# Shaping a minibinder against a nuclear transport factor 2 family protein

The target is a nuclear transport factor 2 family protein from Acidimicrobiales, or possibly one domain of it. Its site combines a helical surface with a neighbouring strand and loop.

Target sequence: MDAPNPEVTQAVVDRVLIDSLQRAYADGVTRRSWGDVASLFLPDATVSLDLVTRPSIELDGPDAIVGFIGPAVDDFEFFEFAIVNSYVDLWPGADPTLATSRVFMCELRVPRGSKERSDAFGRYDDTYRKVDGTWRIASRRYRSLARFPDGTIHPFGG

The starting binder, a helical protein of 77 residues: MEELEELMDRFYERLEELRDEDEGAAEQVDRVLGNIGRYERKYDSVPEEDREEFAKYIVNFSEFMIRRIREEAEEER

All structures and outcomes described here are predictions, and none has been checked by experiment.

On the target, a loop carrying R54, P55 and S56 leads into the strand from I57 to D60, followed by a helical stretch from D63 to P71, with W34 nearby. The binder faces this site with helices 2 and 3. Each trial mutates the parent sequence, meaning the best design so far, and is judged against it. Only an improvement replaces the parent.

## Helix 3 and the surface from R54 to P71

Trial 1 makes the mutation F64G, which is expected to reduce affinity greatly. In the parent sequence, this helix 3 phenylalanine lies against target W34, V66, G67, G70 and P71. Because the target's glycines lack side chains, a flat ring can settle close to its helix backbone. With the ring gone, the binder cannot be placed reliably, probably because it loses nonpolar contact and some helix stability.

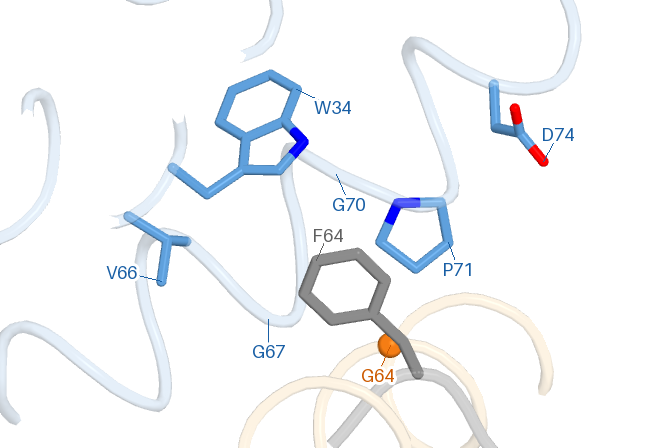
F64G is shown beside target W34, V66, G67, G70 and P71, with the old side chain in gray, the new residue in orange and target residues in blue. Only one of the repeated predictions is pictured each time, with dashes for its possible hydrogen bonds; some don't hold up in repeat predictions, and the text doesn't count them.

In trial 2, E53M leaves predicted affinity about the same and is not kept. Glutamate and methionine alike only graze target R54 from this helix 3 position. Elsewhere, binder Q28 loses its hydrogen bond and packing with target D63, at no evident net cost.

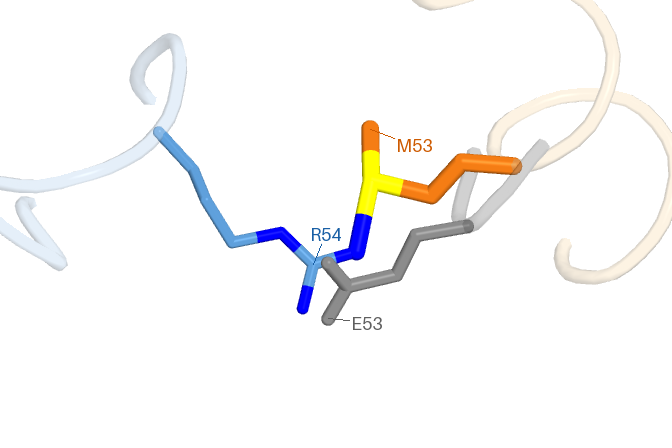
E53M is shown beside target R54.

Trial 3 combines Y39S, F61L and F64Y, and a large reduction in affinity is expected. In the parent, Y39 on helix 2 brushes target E58, L59 and A64, F61 rests on target A64 and G67, and F64 covers the patch beside target W34. The variant has no dependable binding geometry. Smaller side chains and a hydroxyl on a nonpolar patch could each be harmful, but their effects cannot be separated.

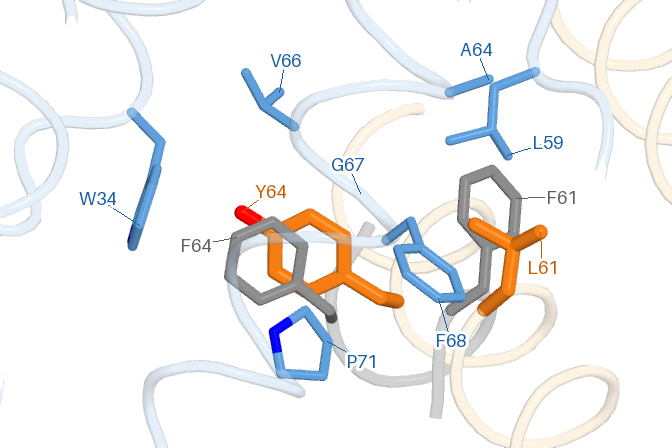
F64Y and F61L appear with target W34, A64, V66, G67, F68 and P71.

Trial 4 introduces E23P, V46L and E53Q, which together are expected to enhance affinity. Q53 now packs against target R54, while binder Q28 loses its packing against target D63. Position 23 in helix 2 and position 46 in the following loop make no lasting target contact before or after, so the source of the gain is uncertain. All three mutations enter the parent sequence.

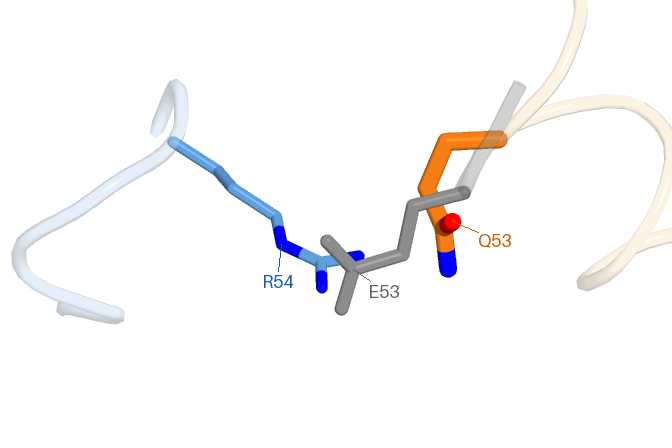
E53Q is drawn next to target R54.

The mutation in trial 5, F54L, is expected to reduce affinity sharply. Binder F54, on helix 3, has no persistent target contact in this parent, yet the variant cannot be positioned with confidence. The contacts do not explain this. The ring may support the binder's own fold in this particular sequence.

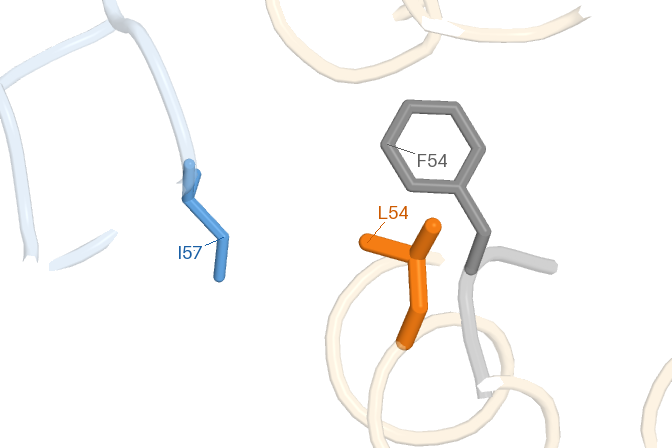
F54L is shown near target I57.

## The acidic patch and the neighbouring loop

Trial 6 brings together A26R, Q28R and I69F, and affinity is expected to rise. On helix 2, R28 forms a salt bridge with target D63 where glutamine offered a hydrogen bond, while position 26 stays out of contact. F69 on helix 3 just reaches D63. Binder R31 moves its salt bridge from target D63 to D60, and binder N35 gains a hydrogen bond to the D60 backbone. The set plausibly helps by giving each aspartate its own helix 2 arginine, and it is carried forward.

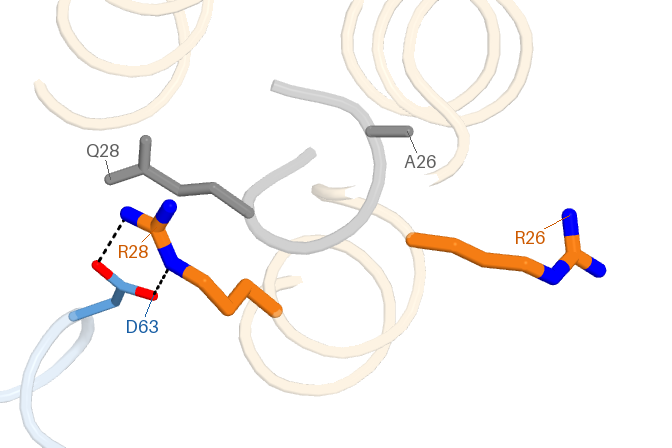
Q28R and A26R appear with target D63.

In trial 7, R28G, L46R and F69K are expected to reduce affinity greatly. G28 gives up the salt bridge to target D63, binder R31 returns from D60 to D63, and the N35 hydrogen bond disappears. Binder L46, which by now rests on target P55, becomes an arginine that only skims P55, S56 and I57. K69 remains marginal at D63. The disrupted polar network is a likely cause, though no mutation is isolated.

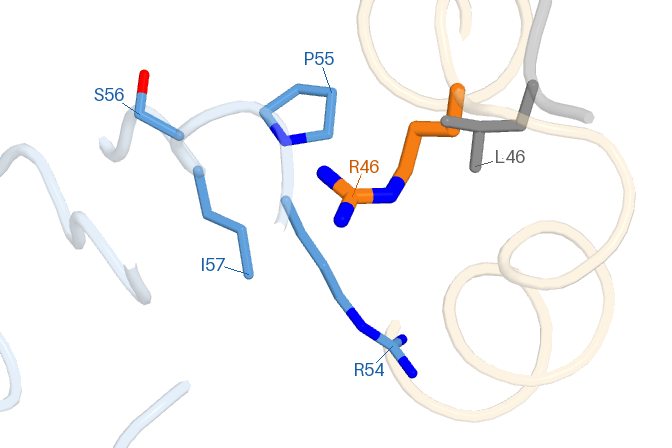
L46R is shown with target R54, P55, S56 and I57.

Trial 8, K56R, is expected to have little effect on affinity. Neither side chain engages the target from this helix 3 position, and the positive charge is conserved. A contact that binder F54 makes with target I57 in the current parent is lost without apparent penalty. The parent sequence stands.

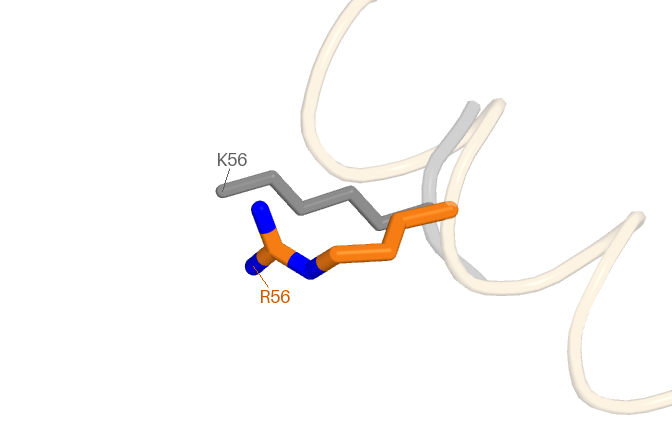
K56R is shown with no target residue close enough to draw.

For trial 9 the mutation is Y57E, which is expected to enhance affinity. The helix 3 tyrosine lies against target I57 and F68, whereas glutamate forms a salt bridge with target R54. Binder F69 also settles against target D63. Pairing with the arginine appears to be worth more here than aromatic packing, and E57 joins the parent sequence.

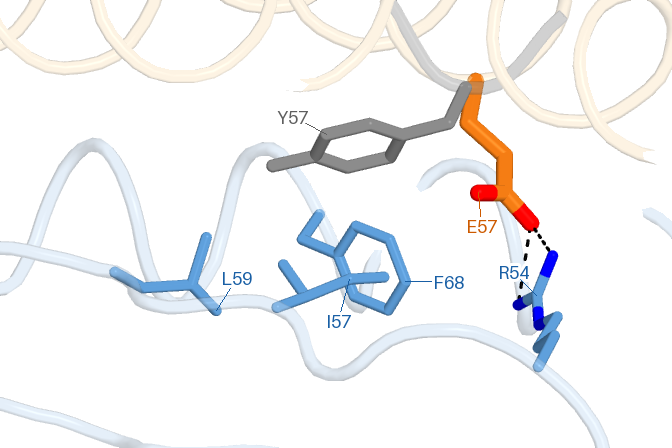
Y57E appears among target R54, I57, L59 and F68.

Trial 10 tests R28V, and the expected result is a large loss of affinity. Binder R28 both packs against target D63 and pairs with its charge, but with valine no reliable complex emerges. Valine is short, nonpolar and less suited to a helix. Since the starting glutamine also reaches D63, the position seems to need a long side chain that can donate hydrogen bonds.

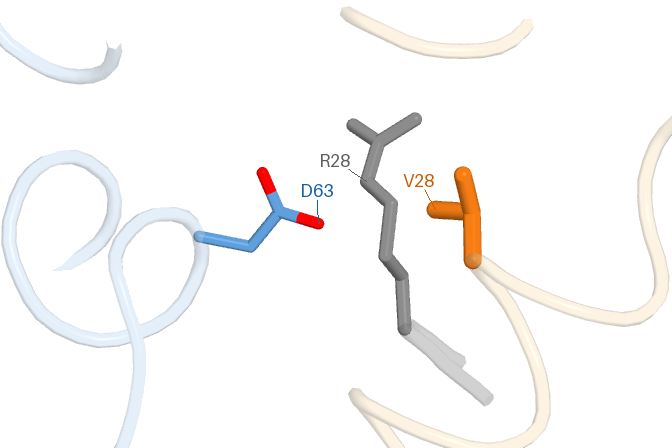
R28V is drawn beside target D63.

With R68E in trial 11, affinity is expected to fall steeply. The helix 3 arginine forms a salt bridge with target D63 and lies against V66, and glutamate keeps neither contact. Binder N35 also loses its packing against target D60 and A64, although binder V32 gains contact with D63. Repulsion between the new carboxylate and D63 is a reasonable explanation.

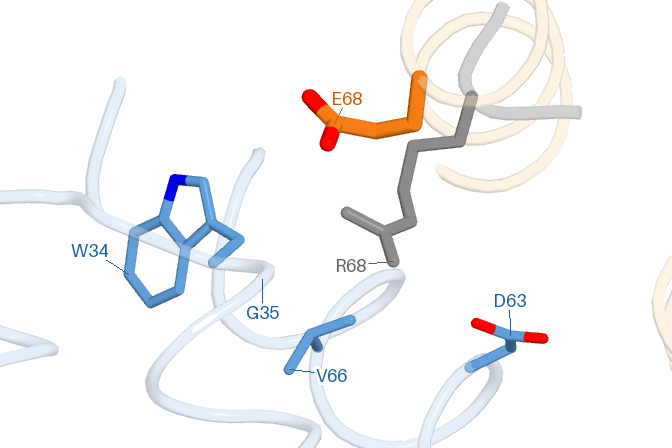
R68E is shown with target W34, G35, D63 and V66.

Trial 12 combines R31H, R38K, D50L and F64M, a set expected to reduce affinity severely. In the parent, R31 pairs with target D60, R38 donates a hydrogen bond to the target's E58 backbone, D50 grazes target P55, and F64 covers its nonpolar patch. The variant has no trustworthy placement. Shorter polar side chains and the missing ring are plausible causes, but the blame cannot be divided.

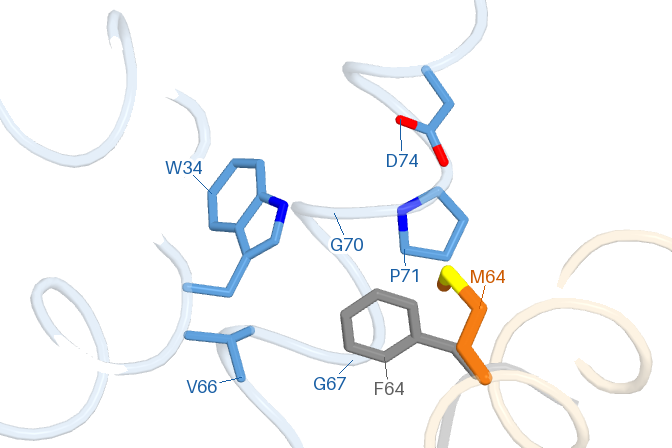
F64M, with the variant laid onto the earlier design's pose, appears with target W34, V66, G67, G70 and P71.

## The strand and its flanking surfaces

Trial 13 makes the mutation Y39L, which is expected to enhance affinity. The helix 2 tyrosine presses against target I57 and L59, while leucine only lightly meets I57 and F68. Binder R38 trades its backbone hydrogen bond for packing against target E58, and F64 loses contact with target G70. These contacts do not readily explain the gain, although a smaller nonpolar side chain may fit more easily beside the strand. L39 is carried forward.

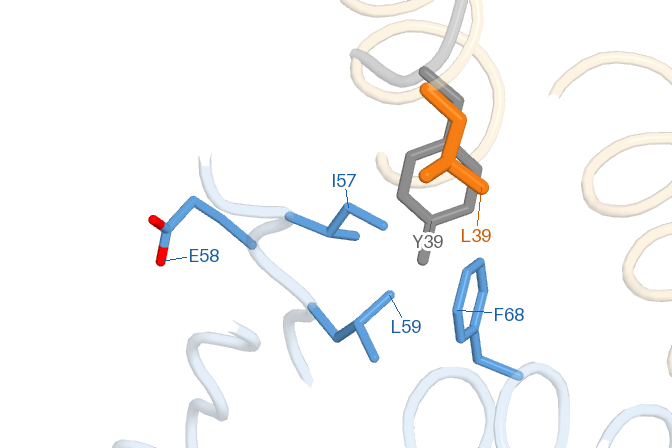
Y39L is shown with target I57, E58, L59 and F68.

In trial 14, L7R, K42L and E57Q are expected to reduce affinity. Position 7 on helix 1 stays out of contact. L42 on helix 2 packs against target P55 and I57 but loses the lysine's hydrogen bond to the S56 backbone. Q57 still meets target F68 but lacks the salt bridge to R54. Binder L46 shifts from target P55 to R54, and F64 regains target G70. The lost charge pair is a plausible cause in light of trial 9, though it is not tested alone.

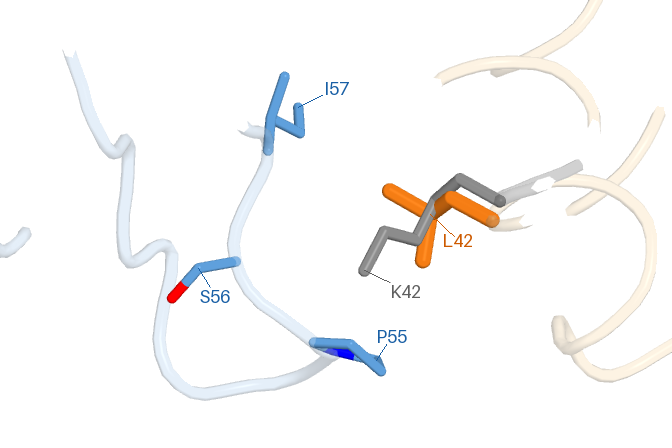
K42L appears beside target P55, S56 and I57.

Trial 15 introduces K42Y, L46A, E57I and F69H, with a large expected reduction in affinity. Y42 keeps a hydrogen bond to the target's S56 backbone and lies against S56 and I57, but neither it nor A46 packs against target P55. Binder I57 retains target F68 without the R54 salt bridge, and H69 leaves target D63. Among other shifts, binder R31 loses its salt bridge to target D60, and F61 loses target F68. These losses probably accumulate.

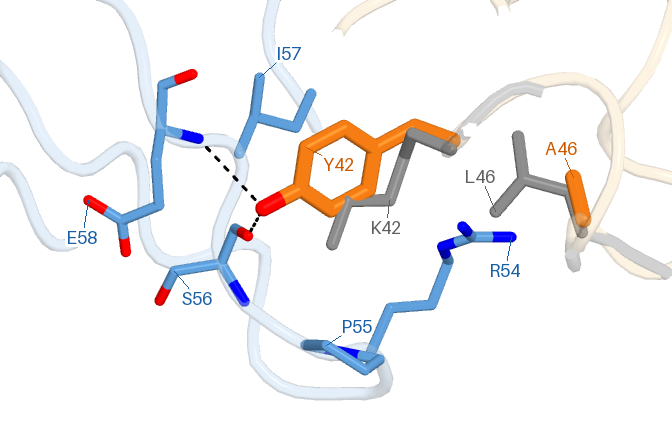
K42Y and L46A are drawn with target R54, P55, S56, I57 and E58.

The mutation in trial 16, M1D, is expected to leave affinity essentially unchanged. The binder's first residue makes no lasting target contact as either methionine or aspartate, which fits the neutral result. The parent sequence keeps M1.

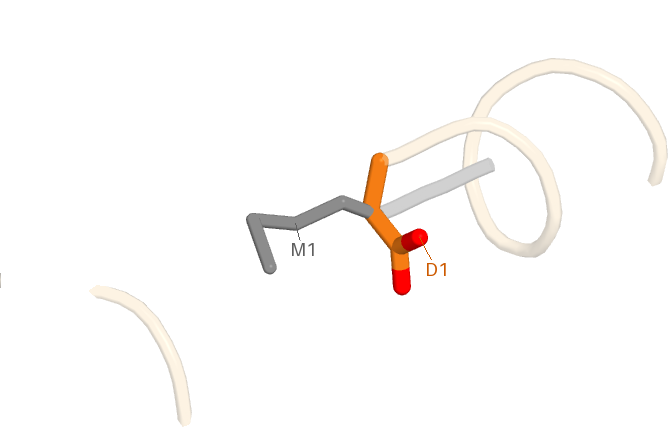
M1D is shown with no target residue near enough to include.

Trial 17 tests E57Y, N60Y and M65N, all on helix 3, and they are expected to reduce affinity. Y57 loses both the salt bridge to target R54 and the contact with F68. Y60 rests on target P71 as asparagine does, and N65 stays against target D63 while adding a hydrogen bond to its backbone. Binder F64 and R68 gain some packing, and R38 loses some. The result again suggests a preference for glutamate at position 57, although the other mutations may contribute.

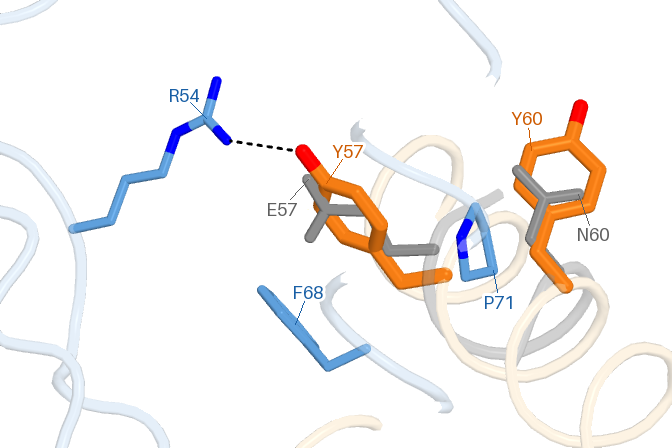
E57Y and N60Y appear with target R54, F68 and P71.

Trial 18 combines K42L, Q53E, F54L and M65L, which are expected to enhance affinity. L42 keeps target P55 but loses the S56 hydrogen bond, E53 grazes target R54, and L54 meets target I57 more lightly than phenylalanine does. L65 spans target D63 and G67, where methionine meets only D63. Binder R38 regains its hydrogen bond to the target's E58 backbone and F64 regains target G70, while R68 loses its salt bridge to D63.

Closer packing on the target helix may explain the gain, but the credit belongs to the set, which becomes the parent sequence. F54L, very damaging alone in trial 5, is accommodated here, so its effect appears to depend on the surrounding sequence.

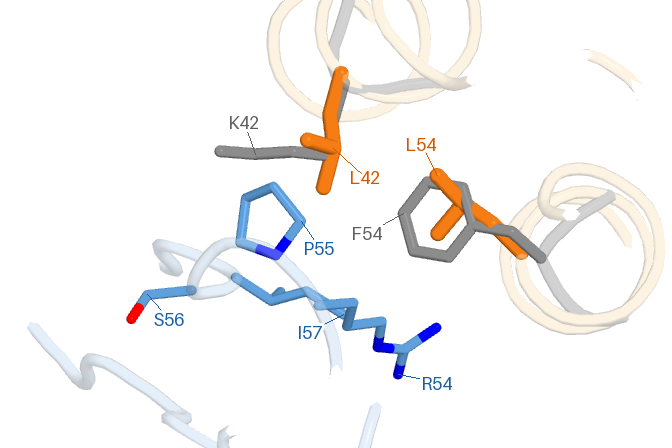
K42L and F54L are shown with target R54, P55, S56 and I57.

In trial 19, L4F is expected to make no appreciable difference to affinity. Neither leucine nor phenylalanine engages the target from this helix 1 position, and the mutation is not kept.

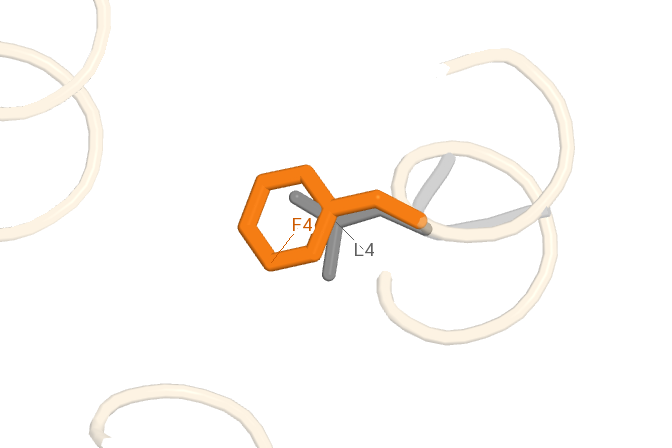
L4F is shown with no target residue close enough to draw.

## The interface as a whole

The best design overall comes from trial 18: MEELEELMDRFYERLEELRDEDPGARERVDRVLGNIGRLERLYDSLPEEDREELAKEIVNFSEFLIRRFREEAEEER

It carries E23P, A26R, Q28R, Y39L, K42L, V46L, F54L, Y57E, M65L and I69F, with position 53 back at its original glutamate. Its interface is modelled with confidence, and its predicted affinity is far higher than that of the starting binder.

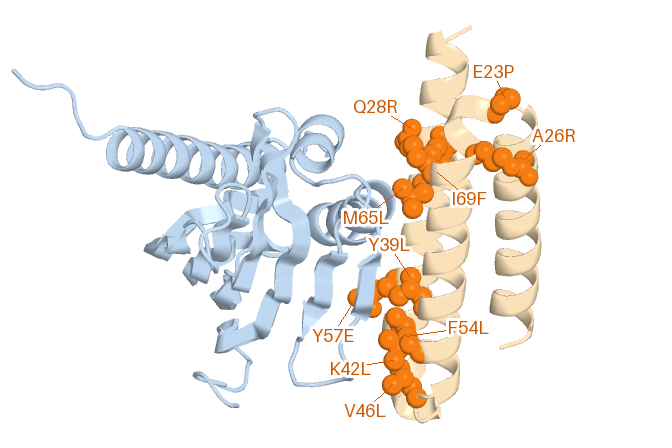
The final complex is shown with the target in pale blue, the binder in pale orange and side chains that differ from the start as orange spheres.

The predictions favor a binder that lays nonpolar side chains along the target helix. F64 covers target W34, V66, G67, G70 and P71, flanked by F61 and L65, with F69 against D63. Glycine at position 64 is strongly disfavored, while tyrosine and methionine appear only in unfavorable combinations.

They also favor complementary charges: arginines at binder positions 28 and 31 for target D63 and D60, and glutamate at 57 for target R54. Along the strand, binder N35 and R38 supply hydrogen bonds to the target backbone. Leucine is preferred to tyrosine at 39, and leucines at 42 and 46 cover target P55, although their separate contributions are untested.

The changes to avoid, according to the predictions, are removing the ring at 64, placing a short nonpolar residue at 28, putting a negative charge at 68 near target D63 and, less certainly, giving up the charge at 57. The substitutions tried at positions 1, 4 and 56, which lie outside the interface, offer no predicted benefit.